# Design review of a minibinder against a Rieske-like 2Fe-2S protein

The target was a Rieske-like 2Fe-2S protein from Cyclobacteriaceae.

Target sequence: MTFSQLRIKQETLFTSCSEDDDTPGLPQAPSTGISVQGNQVIVNLDEATALNNQGGWALVTSARVLIVNIGNNRFSALTSVCTHSNCDRNWTFSNNVFTCTCHGSRFNTDGSVVNGPAIRPLTSFPTTLNGRTLTVDFG

Starting binder sequence: QTLEQVIERYVRGAMENGLRPDLDESMSDEELFEKLRDKFDDLQELGYFEGKTEEEARREMIRLIRRSRREYLRRQ

All structures and effects on binding described here were computed rather than measured.

1. The first candidate carried A14I in helix 1 of the binder, where alanine had only grazed the target's G116 and P117. Predicted affinity for the target was maintained, and the starting design remained the current lead. I14 made marginal contact with P117 alone, and the binder's N17 stopped packing against target H103. The extra bulk seemed to be tolerated without adding useful contact.

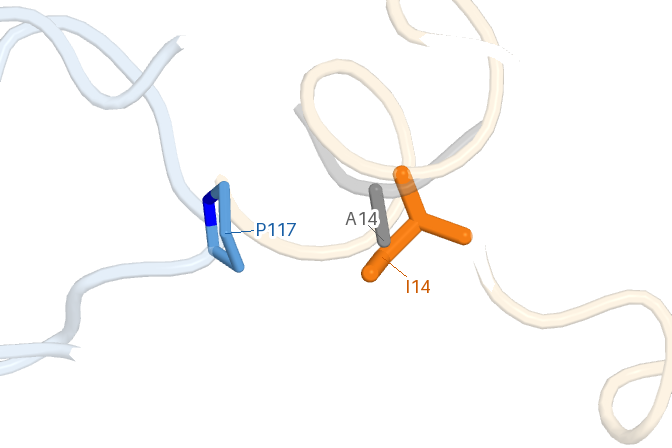
A14I beside target P117, with the old side chain in gray, the new one in orange and the target in blue. Dashes in these pictures mark polar contacts in a single prediction; some don't hold up in repeat predictions, and the text doesn't count them.

2. Y10L replaced a helix 1 tyrosine that had rested against target P117 and I119. Set against the current lead, its computed affinity came out far behind, and the change was dropped. The binder could no longer be placed on the target with confidence. Aromatic rings stack well on proline, and leucine, though hydrophobic, probably lacked the flat face and reach to cover both target residues.

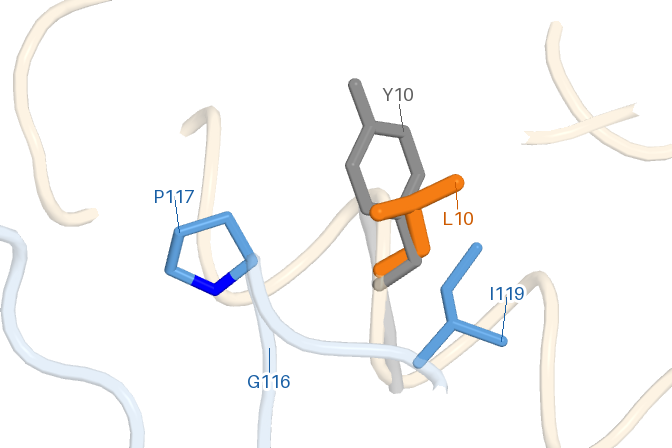
Y10L laid onto the earlier design's pose, with target G116, P117 and I119.

3. G13Q added a side chain to helix 1 where glycine had lightly brushed target N115, G116 and P117. The candidate's predicted affinity decreased sharply, so the current lead kept G13. No reliable bound arrangement emerged. The helix likely passed so close to this target loop that a glutamine had nowhere to go.

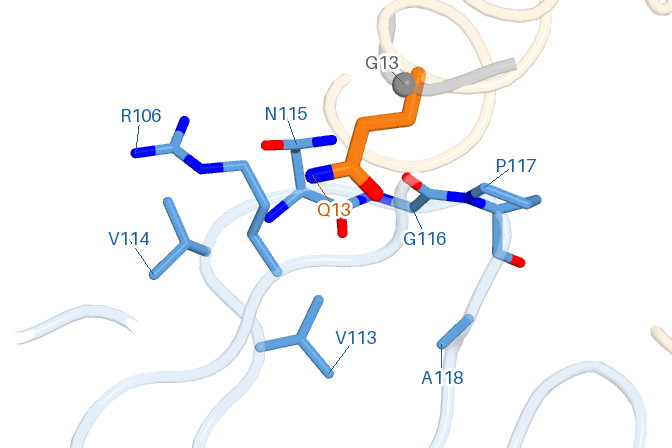
G13Q laid onto the earlier design's pose, with target R106 and V113 through A118.

4. A14P put proline in place of the helix 1 alanine at the edge of target G116 and P117. Following this change, the target was predicted to be bound far less well than by the current lead, and alanine stayed. The complex was too uncertain to read contacts from. Since isoleucine had been tolerated here, the likely cause was the backbone: proline lacks the amide hydrogen that a helix needs and tends to kink it.

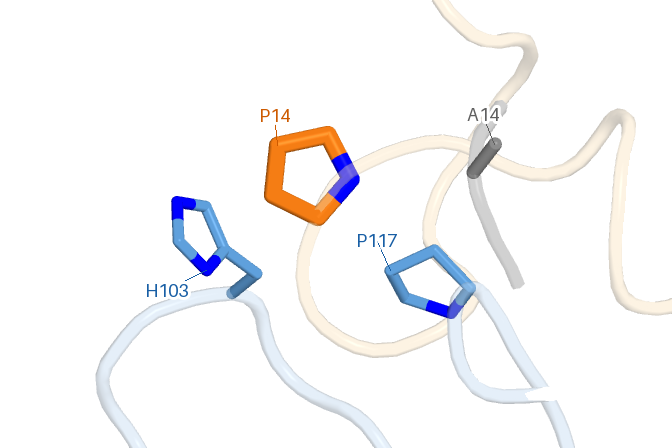
A14P laid onto the earlier design's pose, with target H103 and P117.

5. D42G removed a helix 2 aspartate that had lain against target I119 and R120 and formed a salt bridge with the latter. Binding was expected to decrease greatly relative to the current lead, and the change was not kept. G42 hardly reached either residue. Binder L46 gained contact with I119, but binder N17 and E45 lost their packing on target G104 and R120, respectively. Glycine may have both emptied a packing site and loosened the helix, so the loss could not be pinned on charge.

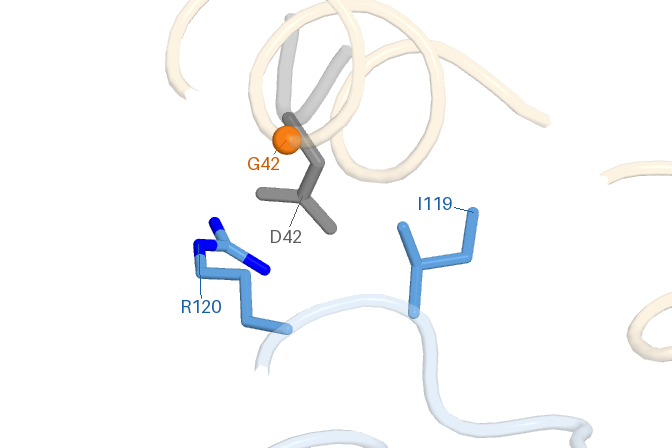
D42G with target I119 and R120.

6. N17Q lengthened a helix 1 residue that had contacted target H103 and G104 and hydrogen-bonded to the H103 backbone. The candidate was predicted to bind far less avidly than the current lead and was set aside. Q17 still lay against both residues, but without the hydrogen bond. The amide group was the same, so the extra methylene probably made for a poorer fit, of which the missing bond may have been only a symptom.

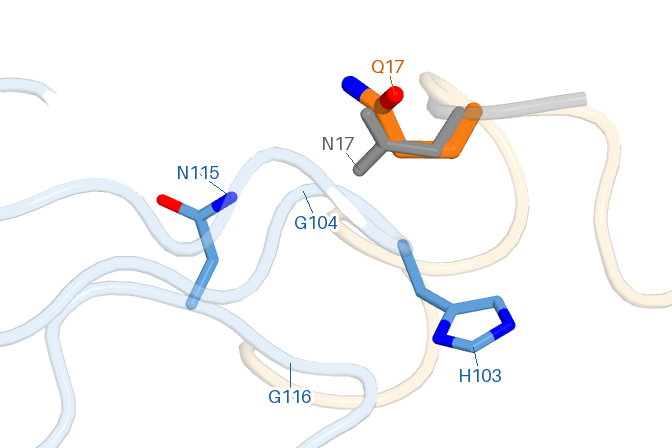
N17Q with target H103, G104, N115 and G116.

7. L23S altered a binder loop residue that had no consistent contact with the target. Modelled affinity was maintained, and the current lead stood. Serine did not engage the target either, which suggested that binding depended little on the size or polarity of this side chain.

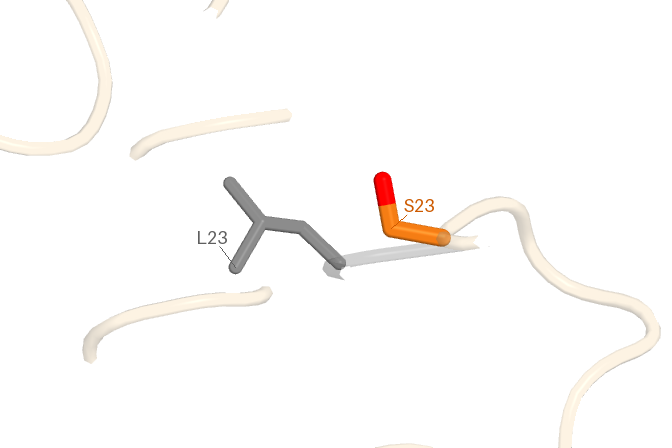
L23S, with no target residue close enough to be drawn.

8. L46Y placed an aromatic ring on helix 2, where leucine had skimmed target I119 and R120. Its predicted affinity came out far behind that of the current lead, so L46 was retained. The candidate had no dependable position on the target. Tyrosine may have been too long and rigid for the space beside those residues, though there were no trustworthy contacts to confirm this.

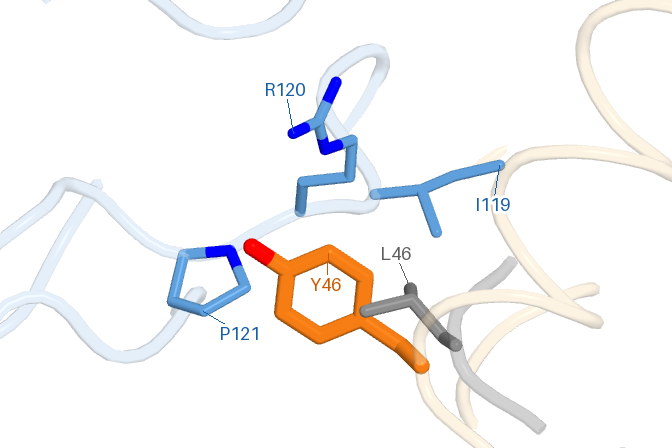
L46Y with target I119, R120 and P121.

9. D42W exchanged the helix 2 aspartate, which had touched target I119 and paired with R120, for tryptophan. Computed affinity decreased steeply from that of the current lead, and the change was discarded. No well-defined complex was obtained. A plausible reading was that the large indole crowded I119 and R120 and kept helix 2 from settling against them.

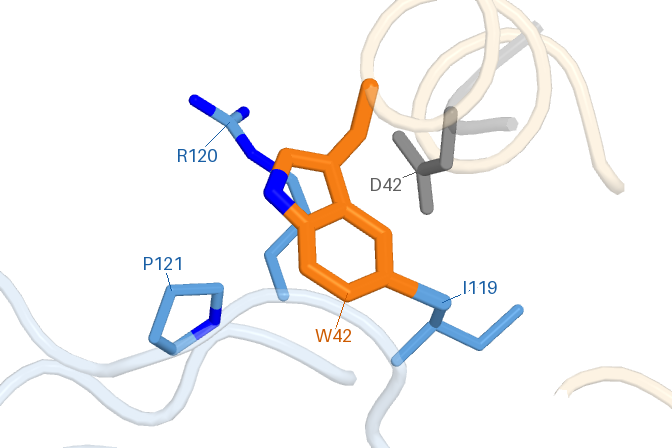
D42W with target I119, R120 and P121.

10. A14V put a small branched side chain on helix 1, where alanine had just reached target G116 and P117. Following this change, the target was predicted to be bound better, and the candidate became the current lead. V14 only grazed P117, and binder N17 lost its hydrogen bond to the target's H103 backbone, so the contacts did not explain the gain. Valine may have subtly improved how the helix sat, in a way that the larger isoleucine did not.

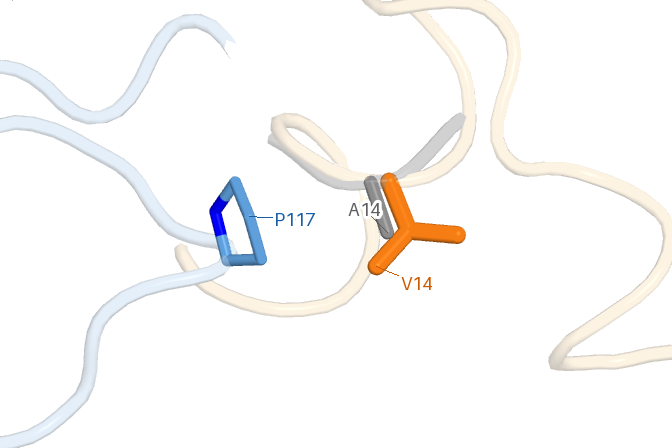
A14V with target P117.

11. R69M removed a positive charge from helix 3, at a position with no lasting contact with the target. Binding was expected to fall far below that of the current lead, and R69 stayed. The binder's placement became uncertain, which its earlier contacts could not account for. The arginine might have supported the binder's own fold or its charge balance.

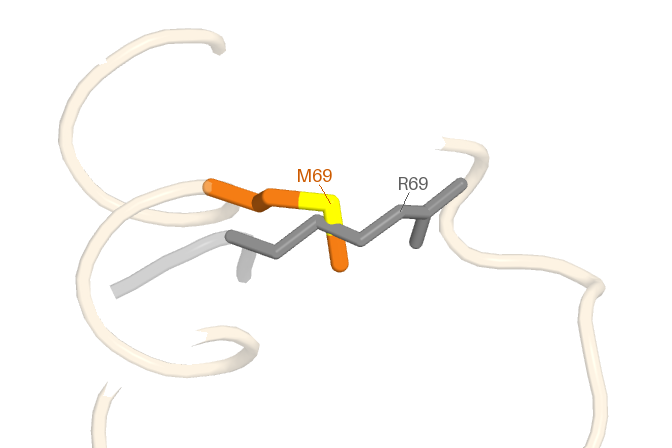
R69M, with no target residue close enough to be drawn.

12. V6A trimmed a helix 1 valine that had made slight contact with target I119. The candidate was predicted to bind less avidly than the current lead and was not carried forward. A6 had no regular contact with the target. Valine's two extra methyl groups probably helped complete the hydrophobic surface around I119, or braced the binder residues that formed it.

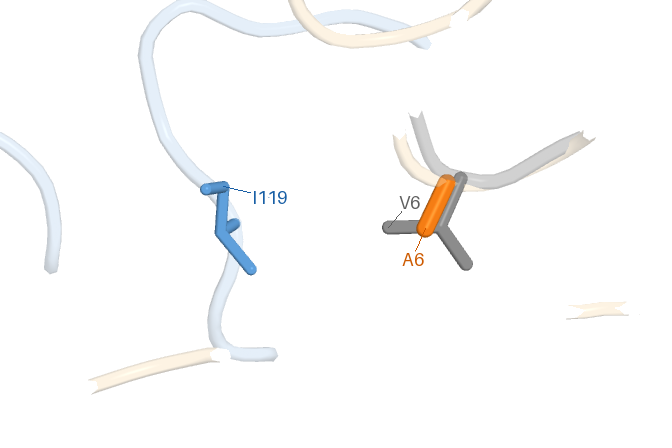
V6A with target I119.

13. K39A shortened a helix 2 lysine that had leaned on target I119. Set against the current lead, its computed affinity came out ahead, and the change was carried forward with A14V. A39 scarcely met I119, so the gain came with less contact. Removing a flexible, charged group from beside a hydrophobic residue may have outweighed the lost packing, and alanine's preference for helices may also have helped.

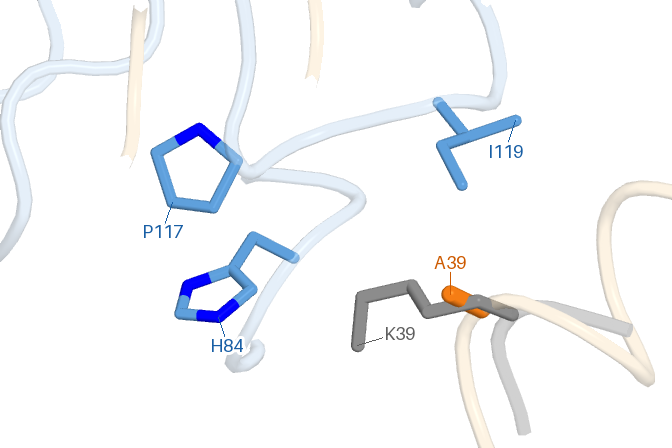
K39A with target H84, P117 and I119.

14. R9K swapped one basic residue for another in helix 1. The arginine had rested on target V114 in the current lead, with a hydrogen bond from its backbone to that of target G116. Predicted affinity increased, and this candidate took over as the current lead. K9 kept the G116 bond, gave up the V114 packing and added a hydrogen bond to the backbone of target V113. The shorter lysine likely placed its charged tip within better reach of that backbone carbonyl.

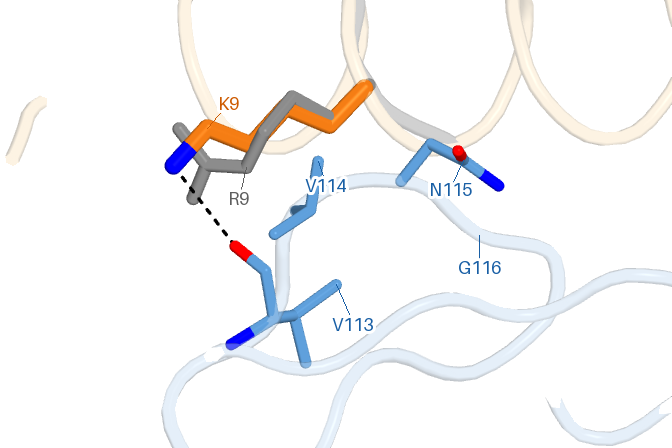
R9K with target V113, V114, N115 and G116.

15. G13L introduced a hydrophobic side chain at the helix 1 glycine bordering target N115, G116 and P117. Following this change, the target was predicted to be bound much more weakly than by the current lead, and glycine was kept. No convincing bound position was found. With polar glutamine and nonpolar leucine faring alike, lack of room was a likelier cause than polarity.

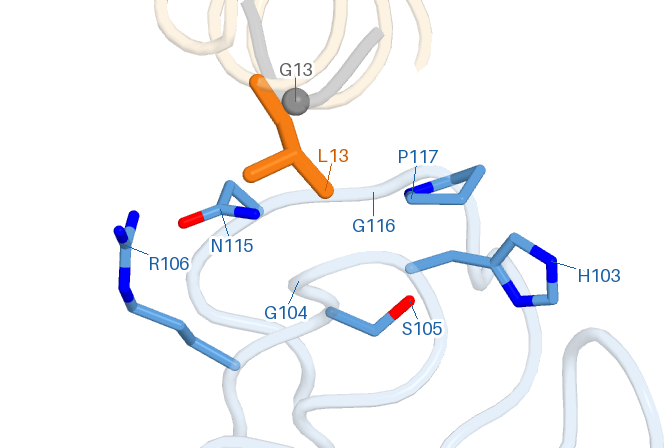
G13L laid onto the earlier design's pose, with target H103 through R106 and N115 through P117.

16. D42A reduced the helix 2 aspartate, still in contact with target I119 and salt-bridged to R120, to a methyl side chain. Binding was expected to stay about level with the current lead, which kept D42. A42 lost the salt bridge but still sat against both residues, and binder L46 gained packing on I119. Taken with the glycine and tryptophan candidates, although those came from an earlier design, this suggested that a compact side chain on a firm helix mattered more than the charge.

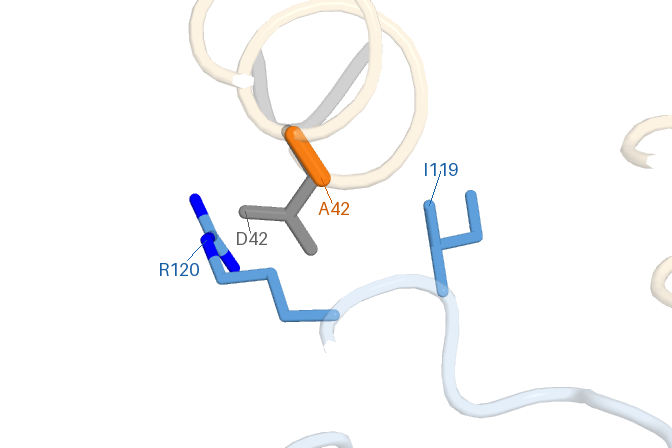
D42A with target I119 and R120.

17. L46V shortened the helix 2 leucine on the fringe of target I119 and R120. Its modelled affinity came out behind that of the current lead, and the change was dropped. V46 nevertheless packed against R120, and binder V14 against target P117, so the contacts did not explain the decline. Valine's shorter reach or weaker helix preference may have been the cost. Together with the tyrosine result, this pointed to a need for leucine's particular shape.

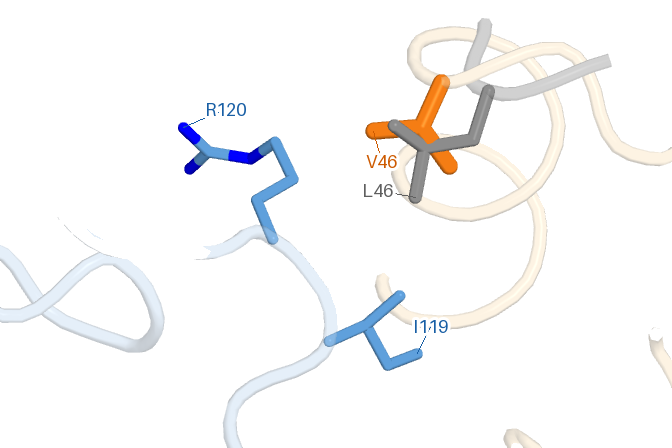
L46V with target I119 and R120.

18. N17L made a helix 1 position nonpolar, where asparagine in the current lead had packed against target G104. The candidate was predicted to bind less avidly, so N17 was retained. L17 kept the same contact, leaving no visible cause. As glutamine had also done worse, a short polar side chain probably suited the exposed backbone here best, even without a steady hydrogen bond.

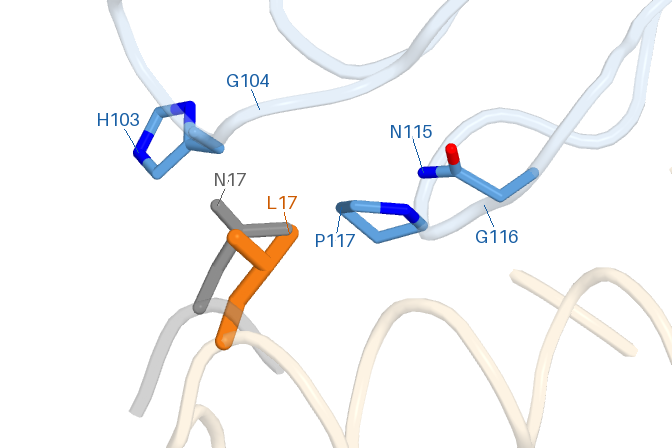
N17L with target H103, G104, N115, G116 and P117.

The best design overall was candidate 14, which combined A14V, K39A and R9K. It was predicted to bind far better than the starting design, and its interface was modelled with confidence.

Final binder sequence: QTLEQVIEKYVRGVMENGLRPDLDESMSDEELFEKLRDAFDDLQELGYFEGKTEEEARREMIRLIRRSRREYLRRQ

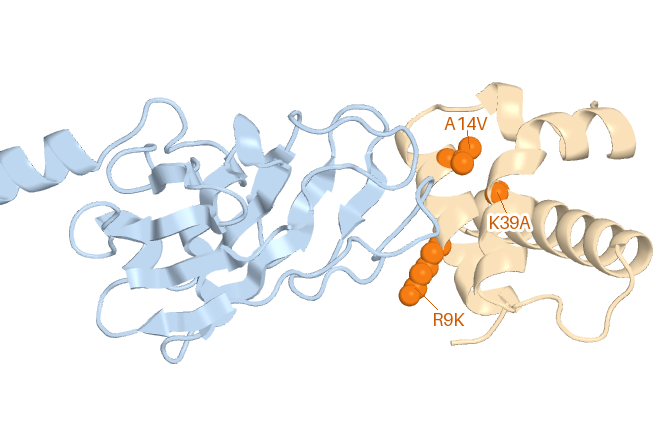
The whole final complex, with the target in pale blue, the binder in pale orange and the side chains that differ from the start as orange spheres.

The predictions favored a binder that fitted closely along the target loop from V113 to R120 and covered P117 and I119 with hydrophobic groups. In the final design, binder Y10 spanned both residues, L43 lay against I119, and L19 bridged target H103 and P117. Polar contacts surrounded this patch: binder K9 hydrogen-bonded to the backbone of target V113 and G116, R12 to that of V114, and E16 formed a salt bridge with target R106. Binder R12, E16, L19 and L43 were never changed, so their importance was inferred from contacts alone.

On binder helix 1, the predictions favored valine at 6 and 14, lysine at 9, the aromatic tyrosine at 10, glycine at 13 and the short, polar asparagine at 17. On helix 2, they favored alanine over lysine at 39, a compact aspartate or alanine at 42, and leucine at 46. They argued against large side chains at 13 and 42, tyrosine at 46, and helix-weakening residues such as proline at 14 or glycine at 42. They also favored keeping R69, although it made no steady contact with the target.